Side-chain replacements in a nanobody against ParE

The target is plasmid stabilization system protein ParE from Capnocytophaga.

Target sequence: MGKKVKVTWSAVAKIQYYDTLIFWNEHNQSNEYSKKIRAKIKEASSKLSSFPKIGKERPEDREVRQIIVLSHFSLFYRIYEINEDLTEIVIVTFWDNRNDPNKLKF

Starting nanobody, numbered sequentially along the chain: EVQLQASGGGLVQAGGSLRLSCAASGSTSDIDSMAWYRQSPGKERELVAKSLDDLTEYADSVKGRFTISNDAAKNTVDLQMNSLKPEDTAVYYCNAAKKKYSDFTLESHYVWGQGTQVTVSS

Structure prediction before any mutation:
């Protein structure tokens, strides 16, 4: 039968996401861009739940996949087969691709 | 609650075409993706095609012959089946994934429609 899919976020990814929203609210003196980020992240989560392998495998760790949102942000995630009926996708990093790549960790 | 109504099955000669249609009714606002599965006698139910917005996935055995299309405004998903083979004979089931959100968790729950018989004679 079709499996259930659950998309969850690591503590690190949540912090990175919230820090990004706060940054853009302060930078723009408006929450319009952060609202757009939130909407696109919800959309990406829905696509991940339906198409878990849509993200590009990372060459340094092929168990990590990357999907790009709004051209600048990446969701890095791992897929876990919990049992025959459940797959869990964990978003392990939310990243602004313009940041120093040497600081990117999974 | 969501109900799925499938239609369009029937008997067709090999090489022919059929179009299946599935309409969702009820609490449809949370529908994520819609799909077609099929089950032949003595086999497990298998994915045929899945659609969400502009994203699609097909079973290898139907690529190039079957086309899934969706209309989110009408909550329908159609399966155009061309170049049909006797091996495509099966009961075809429409499926919808309903999503349940929280801030940092999304779960999908599946709803199944009644099957529609497709029979391809040689």
């Amino acid at each position: 039968m079709g499996k259930k899919v659950k998309v969850t976020w690591s503590a690190v990814a949540k912090i990175q996401y919230y820090d990004t929203l706060i940054f853009w609210n302060e930078h723009n003196q408006s929450n319009e861009y952060s609202k757009k980020i939130r909407a696109k992240i919800k959309e990406a989560s829905s696509k991940l739940s339906s198409f878990p392998k849509i993200g590009k495998e990372r060459p340094e760790d092929r168990e990590v996949r990357q999907i790009i949102v709004l051209s600048h942000f990446s969701l890095f995630y791992r897929i876990y087969e919990i049992n025959e009926d459940l797959t869990e996708i964990v978003i392990v990093t939310f990243w602004d691709n313009r940041n120093d790549p040497n600081k990117l960790k999974f | 609650e969501v109900q799925l109504q499938a239609s369009g099955g029937g008997l067709v000669q090999a090489g022919g075409s059929l179009r299946l249609s599935c309409a969702a009714s009820g609490s449809t606002s949370d529908i994520d993706s819609m799909a077609w599965y099929r089950q032949s006698p003595g086999k497990e139910r298998e994915l045929v095609a899945k659609s969400l917005d502009d994203l699609t996935e097909y079973a290898d055995s139907v690529k190039g012959r079957f086309t899934i299309s969706n209309d989110a405004a009408k909550n329908t998903v159609d399966l155009q089946m061309n170049s049909l083979k006797p091996e495509d004979t099966a009961v075809y089931y429409c499926n919808a994934a309903k999503k349940k959100y929280s801030d940092f968790t999304l779960e999908s729950h599946y709803v199944w429609g009644q099957g529609t018989q497709v029979t391809v004679s040689s």

Nothing here is measured at the bench; every structure and every effect on binding is a prediction.

1. Q: Up, down or flat: predicted binding after L55V and Y110F?
A: Down, so the starting nanobody remains the template, the best design so far. Its Leu55, in CDR2, rests against target Lys47, Phe51 and Ile54, while Tyr110, in CDR3, lies on target Gly2 and Lys3 and hydrogen-bonds to the Lys3 backbone. Valine shortens the first side chain and phenylalanine removes the second's hydroxyl. The mutant has no reliable pose, so neither loss can be singled out.

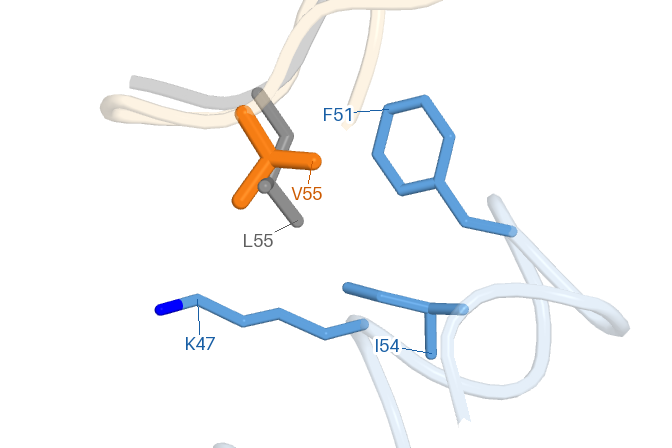
L55V beside target Lys47, Phe51 and Ile54, with the old side chain gray, the new one orange and the target's residues blue. These views use one predicted model apiece and draw its polar contacts as dashes; only those that persist from model to model count as bonds in the text.

2. Q: Claim: the mutant with E57Q and L106V is predicted to bind about as well as the template. True or false?
A: False; it is predicted to bind worse. Binder Glu57, in CDR2, touches target Phe51, and glutamine removes its charge. Leu106, in CDR3, pairs backbone to backbone with target strand residue Val7 and nestles against Val7, Ser45 and Ser46. Valine may fill that space poorly, though the mutant's placement is uncertain.

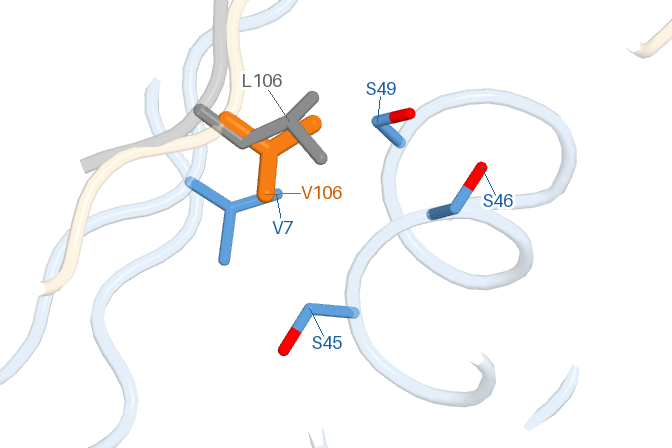
L106V with target Val7, Ser45, Ser46 and Ser49.

3. Q: True or false: D32Y with L106Q weakens predicted binding.
A: True, and by a lot. Binder Asp32, in CDR1, hydrogen-bonds to target Ser46, Ser49 and Ser50, a cluster that a bulky tyrosine may not fit. Glutamine at 106 puts a polar amide where leucine meets target Val7. Either could hurt, and no trustworthy pose emerges to tell them apart.

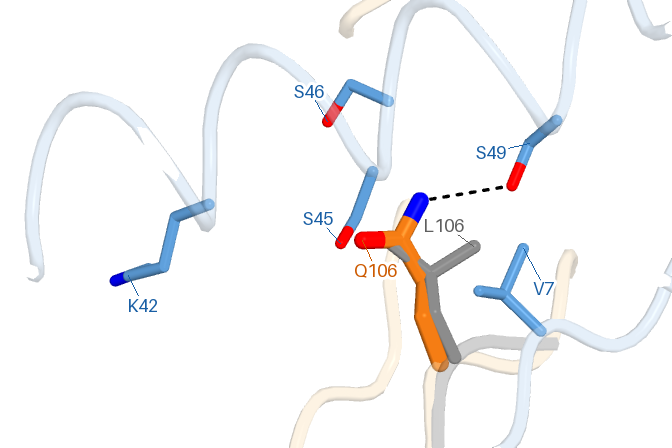
L106Q with target Val7, Lys42, Ser45, Ser46 and Ser49.

4. Q: Following F104L and S108R, how does predicted binding compare with the template's?
A: It is worse. In CDR3, Phe104 sits among target Trp9, Lys14, Tyr17 and Tyr18, and Ser108 pairs with the backbone of target Val5. Leucine is smaller but still hydrophobic, whereas arginine brings a long, positive side chain to a lysine-rich strand. Repulsion is plausible, but the mutant cannot be placed with confidence.

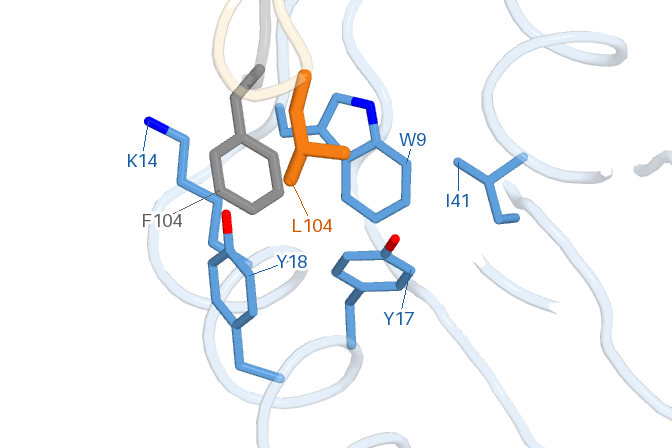
F104L with target Trp9, Lys14, Tyr17, Tyr18 and Ile41.

5. Q: Should I prioritize S51H with Y101K when choosing which binders to make?
A: No; predicted binding falls. Binder Ser51, in CDR2, only grazes target Phe51, and histidine needs more room. Tyr101, in CDR3, leans on target Lys42, so lysine swaps an aromatic surface for a like charge. That looks unfavorable, although no dependable pose supports the inference.

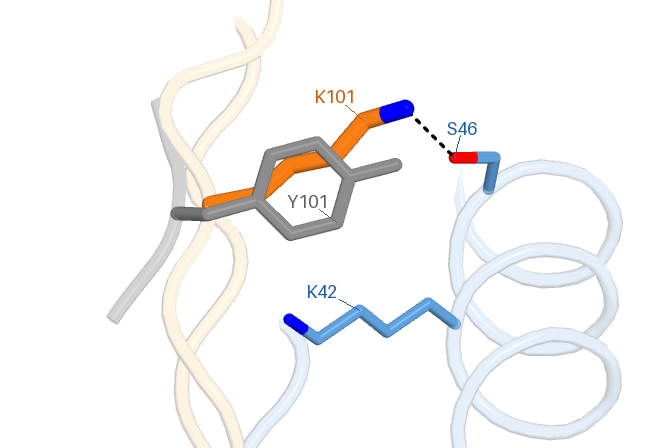
Y101K with target Lys42 and Ser46.

6. Q: Would you expect S51N with S108D to help the nanobody engage the target?
A: No, predicted engagement is about the same, and the template stays. Binder Asn51 skims target Phe51 as serine does. Asp108 keeps the backbone bond to target Val5 and now presses against that residue, while framework Tyr37 reaches target Gly2. The added contacts bring no clear gain, but position 108 evidently has room for more than serine.

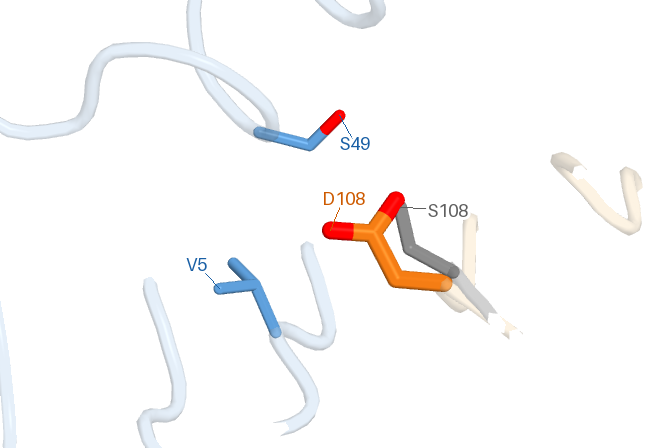
S108D with target Val5 and Ser49.

7. Q: Predicted binding after L55W and L106M: up, down or flat?
A: Down. Tryptophan is much larger than the binder leucine beside target Phe51 and Ile54, and methionine is longer and more flexible than the one beside target Val7. Both are hydrophobic, so shape may matter at one or both sites. The modelled complex is too uncertain to say more.

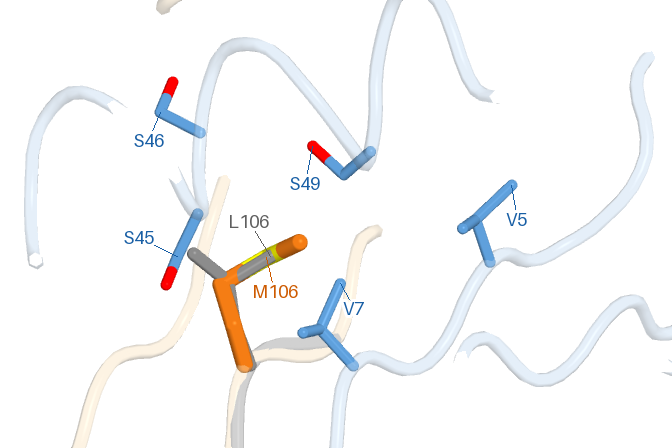
L106M with target Val5, Val7, Ser45, Ser46 and Ser49.

8. Q: Claim: the mutant with D32Y and S33L matches the template in predicted binding. True or false?
A: False; it is predicted to bind far worse. Binder Ser33 hydrogen-bonds to target Ser50, adjoining the bonds made by Asp32. Leucine's side chain cannot make such a bond, and both replacements add bulk against the target's serines. Disruption of this polar patch is a likely cause, though no reliable pose shows it.

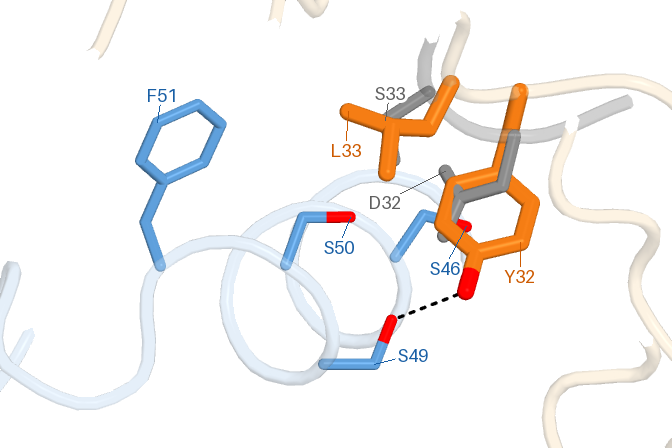
D32Y and S33L with target Ser46, Ser49, Ser50 and Phe51.

9. Q: True or false: L55M with F104H makes the nanobody a weaker predicted binder.
A: True. Methionine gives up leucine's branched shape against target Phe51 and Ile54. Histidine keeps a ring at binder position 104, but a more polar one, which may be less suited to target Trp9, Tyr17 and Tyr18. The mutant's own contacts remain unresolved.

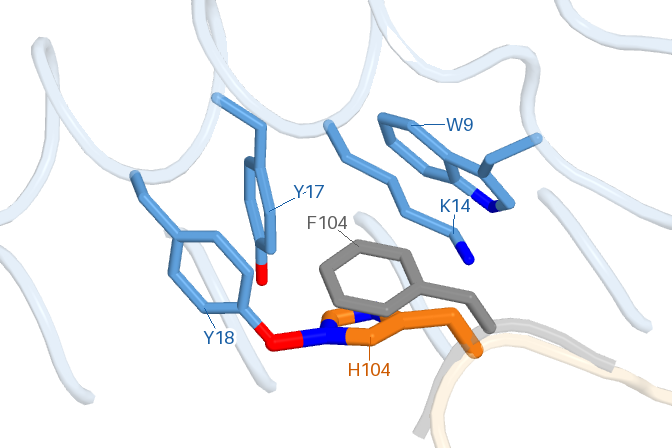
F104H with target Trp9, Lys14, Tyr17 and Tyr18.

10. Q: With L55Y and L106I, how does the mutant's predicted binding compare with the template's?
A: It falls short. Tyrosine introduces a ring and a hydroxyl beside target Phe51. Isoleucine matches leucine in size but branches nearer the backbone, which could alter the fit against target Val7 and Ser45. Without a credible pose, the responsibility cannot be divided.

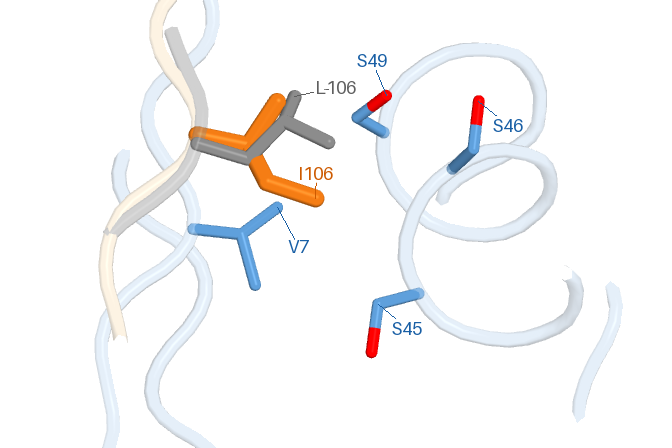
L106I with target Val7, Ser45, Ser46 and Ser49.

11. Q: Should F104W with L106K go high on the list of binders to make?
A: No; predicted binding drops sharply. Tryptophan enlarges the binder side chain lodged among the target's aromatic residues, and lysine puts a charge where leucine covers target Val7. Crowding and a partly buried charge are both possible explanations, but the mutant's position on the target is in doubt.

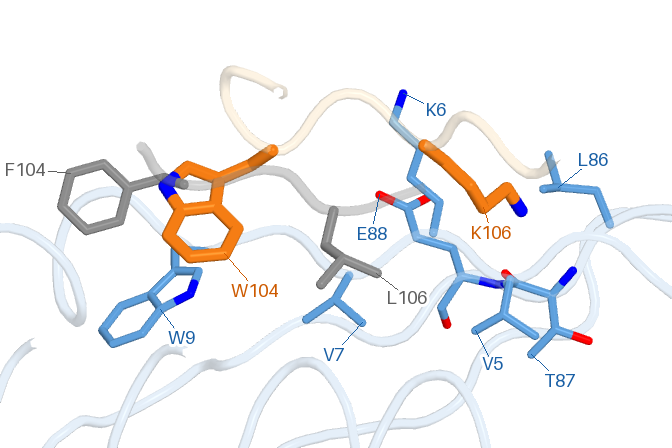
F104W and L106K, with the mutant laid onto the template's pose, near target Val5, Lys6, Val7 and Trp9.

12. Q: Would you expect D32S with T105E to aid engagement?
A: No, the pair is predicted to hinder it. Binder Thr105, in CDR3, lies against target Lys6, so glutamate might offer a salt bridge. Serine at 32, however, is shorter than aspartate and may not span the target's serine cluster. No convincing pose is available to test either idea.

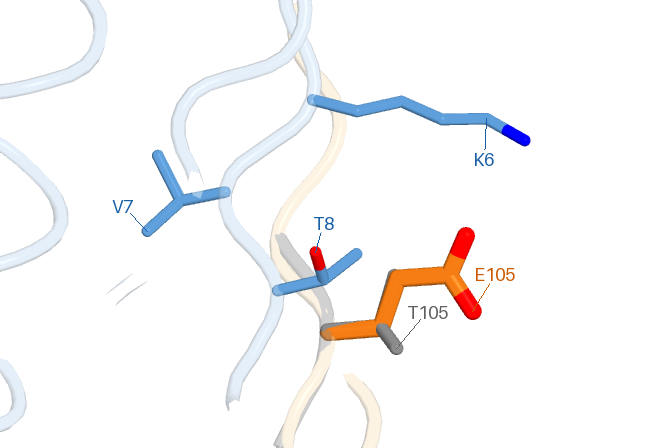
T105E with target Lys6, Val7 and Thr8.

13. Q: Up, down or flat: predicted binding after Y101W and Y110H?
A: Up, and this mutant becomes the template. Binder Trp101 still covers target Lys42 and extends to Ser45, while His110 preserves tyrosine's contacts with target Gly2 and Lys3, including the hydrogen bond. Framework Trp112 now meets target Met1. Meanwhile Asp32 loses its bond to target Ser46, Glu57 leaves target Phe51, and Phe104 loses a backbone bond to target Trp9. The broader indole ring may outweigh these losses, but neither replacement is tested alone.

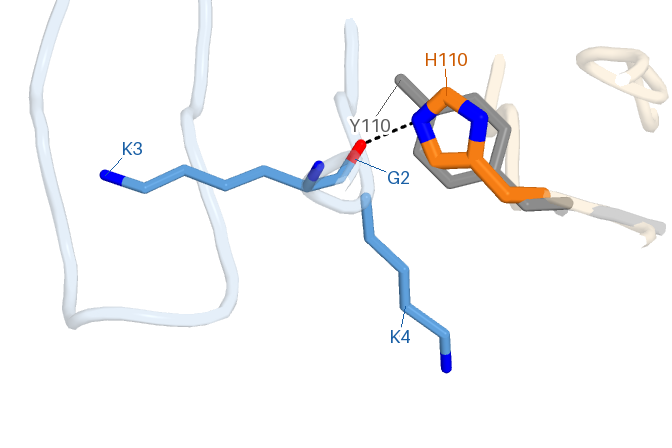
Y110H with target Gly2, Lys3 and Lys4.

14. Q: Claim: adding D32N and S108L leaves predicted binding about equal to the template's. True or false?
A: False; the mutant is predicted to bind far better and becomes the template. Binder Asn32 keeps the bonds to target Ser49 and Ser50 and adds one to the Ser46 backbone, plausibly because an amide can donate hydrogen bonds as well as accept them. Leu108 retains the backbone pairing with target Val5 and adds nonpolar contact with Val5 and Ser49. Glu57 returns to target Phe51, while Trp112 leaves target Met1. The gain belongs to the pair.

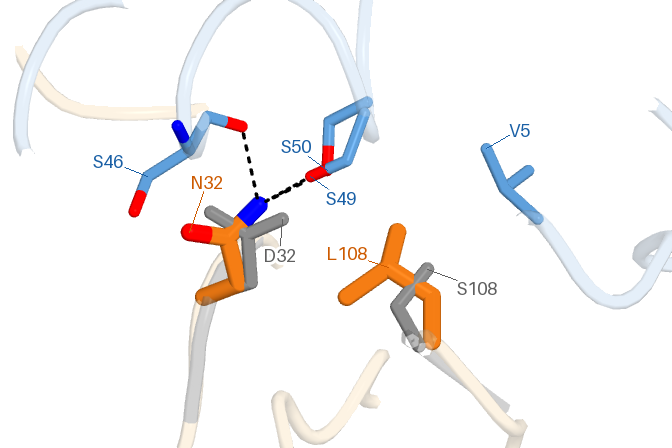
D32N and S108L with target Val5, Ser46, Ser49 and Ser50.

15. Q: True or false: L52I with L55F weakens predicted binding.
A: True, severely. Yet in CDR2, Ile52 touches target Lys47 and Phe51 just as leucine does, and Phe55 keeps those neighbors along with target Ile54. Binder Trp112 even regains target Met1. The contacts do not explain the drop; touching the same residues need not mean fitting them equally well.

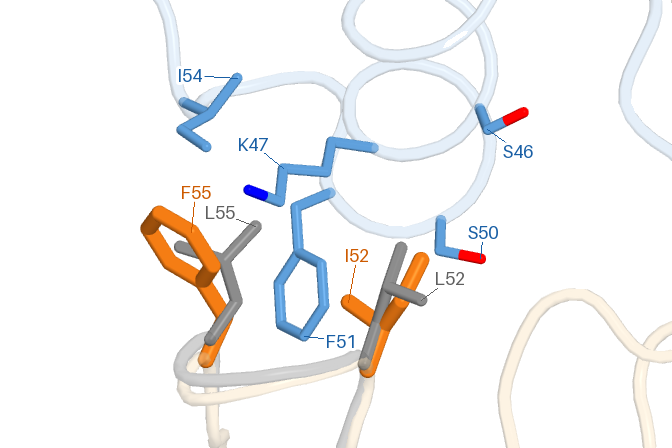
L55F and L52I with target Ser46, Lys47, Ser50, Phe51 and Ile54.

16. Q: Following L52M and F104L, how does predicted binding compare with the template's?
A: It is better, and both replacements are carried forward. Binder Met52 keeps target Lys47 and Phe51 and also reaches Ser46, perhaps through its longer, flexible chain. Leu104 gives up target Lys14 but holds Trp9, Tyr17 and Tyr18. Binder Asp103 gains a hydrogen bond to target Tyr18, and Trp112 touches target Met1. F104L also appears in mutant 4, so its partner there or the older template may account for that loss.

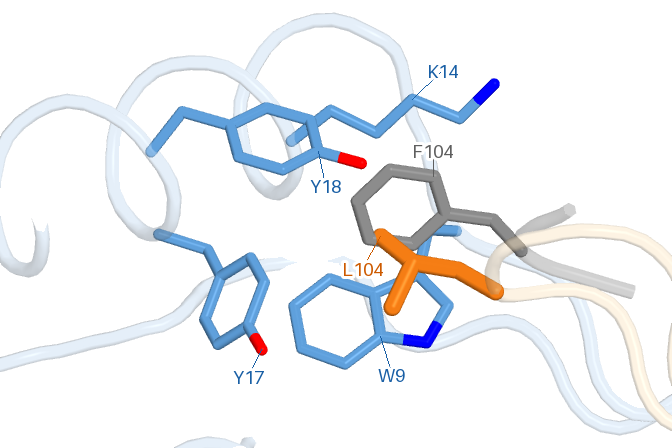
F104L with target Trp9, Lys14, Tyr17 and Tyr18.

17. Q: Is L55V with L104V worth prioritizing?
A: No; predicted binding declines. Binder Val55 no longer reaches target Ile54. Val104 loses target Tyr18, although it gains Lys14 and a backbone hydrogen bond to Trp9, and binder Glu107 picks up target Lys6. Shortening both leucines seems to sacrifice hydrophobic contact that these additions do not repay.

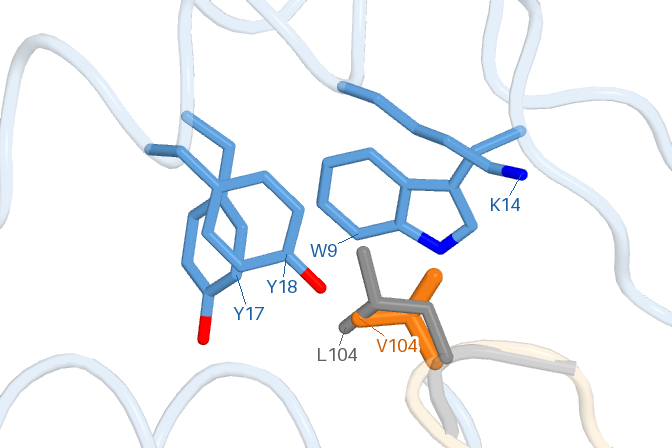
L104V with target Trp9, Lys14, Tyr17 and Tyr18.

18. Q: Would you expect N32T with L106Y to help the nanobody engage?
A: No, predicted engagement is far poorer. Binder Thr32 merely brushes target Ser46 and Ser50, without asparagine's hydrogen bonds. Tyr106 keeps leucine's contacts and bonds to target Ser46, and Glu107 gains target Lys6. However, binder Ser33, Tyr37 and Trp101 lose target Ser50, Gly2 and Ser45, respectively. The loss of CDR1's polar network probably matters, and the larger ring may displace its neighbors.

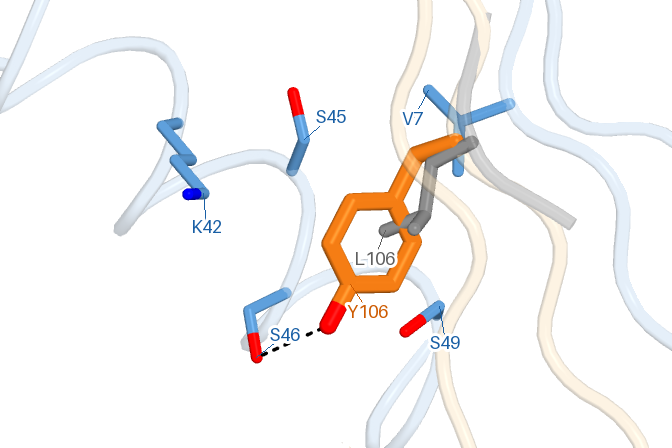
L106Y with target Val7, Lys42, Ser45, Ser46 and Ser49.

19. Q: Predicted binding after L108M and H109D: up, down or flat?
A: Flat, so the template stays. Binder Met108 keeps leucine's contacts and extends to target Ser50. In CDR3, Asp109 lies against target Lys4 as histidine does and adds a salt bridge, while Glu57 loses target Phe51. The changes may cancel, or the salt bridge may be worth little in competition with water.

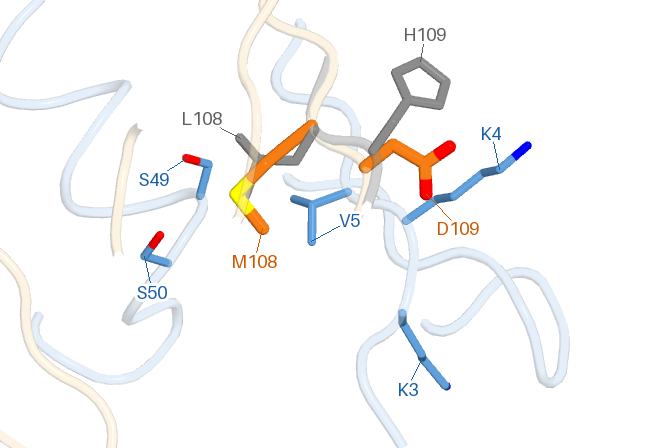
L108M and H109D with target Lys3, Lys4, Val5, Ser49 and Ser50.

The best design overall is mutant 16, which carries D32N, L52M, Y101W, F104L, S108L and Y110H. Its modelled interface is confident, and it is predicted to bind far better than the starting nanobody.

Final sequence: EVQLQASGGGLVQAGGSLRLSCAASGSTSDINSMAWYRQSPGKERELVAKSMDDLTEYADSVKGRFTISNDAAKNTVDLQMNSLKPEDTAVYYCNAAKKKWSDLTLELHHVWGQGTQVTVSS

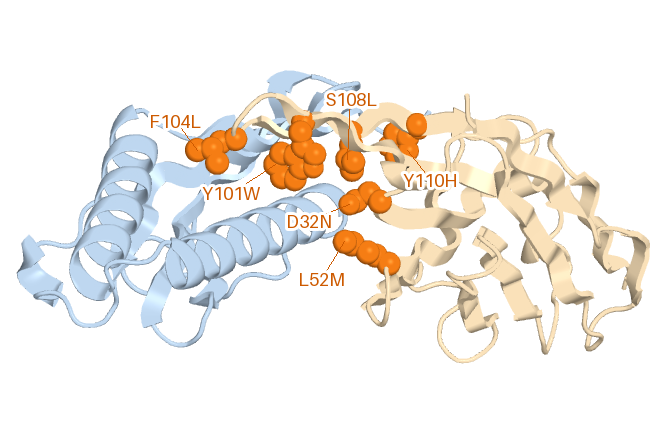
The whole final complex, with the target pale blue, the binder pale orange and the side chains that differ from the start as orange spheres.

What does this target want from a binder? Because replacements always come in pairs, preferences at single positions are inferences. The predictions favor a CDR3 that runs along the target's first strand, with binder positions 106 and 108 pairing with the backbones of target Val7 and Val5. Leucine suits both, and methionine appears tolerable at 108. Around them, the favored binder residues are tryptophan at 101 against target Lys42 and Ser45, leucine at 104 among target Trp9, Tyr17 and Tyr18, and histidine at 110 bonding to the target Lys3 backbone.

At the target's Ser46, Ser49 and Ser50, the predictions favor compact hydrogen-bonding side chains, namely Asn32 and Ser33 in CDR1. Around target Lys47, Phe51 and Ile54, they favor the nonpolar Met52 and Leu55 of CDR2.

They disfavor bulk at binder positions 32 and 33, shorter or branched substitutes for the amide at 32, and new positive charges at 101, 106 or 108. Above all, they favor keeping Leu55 and Leu106, since every mutant that replaces either is predicted to bind worse.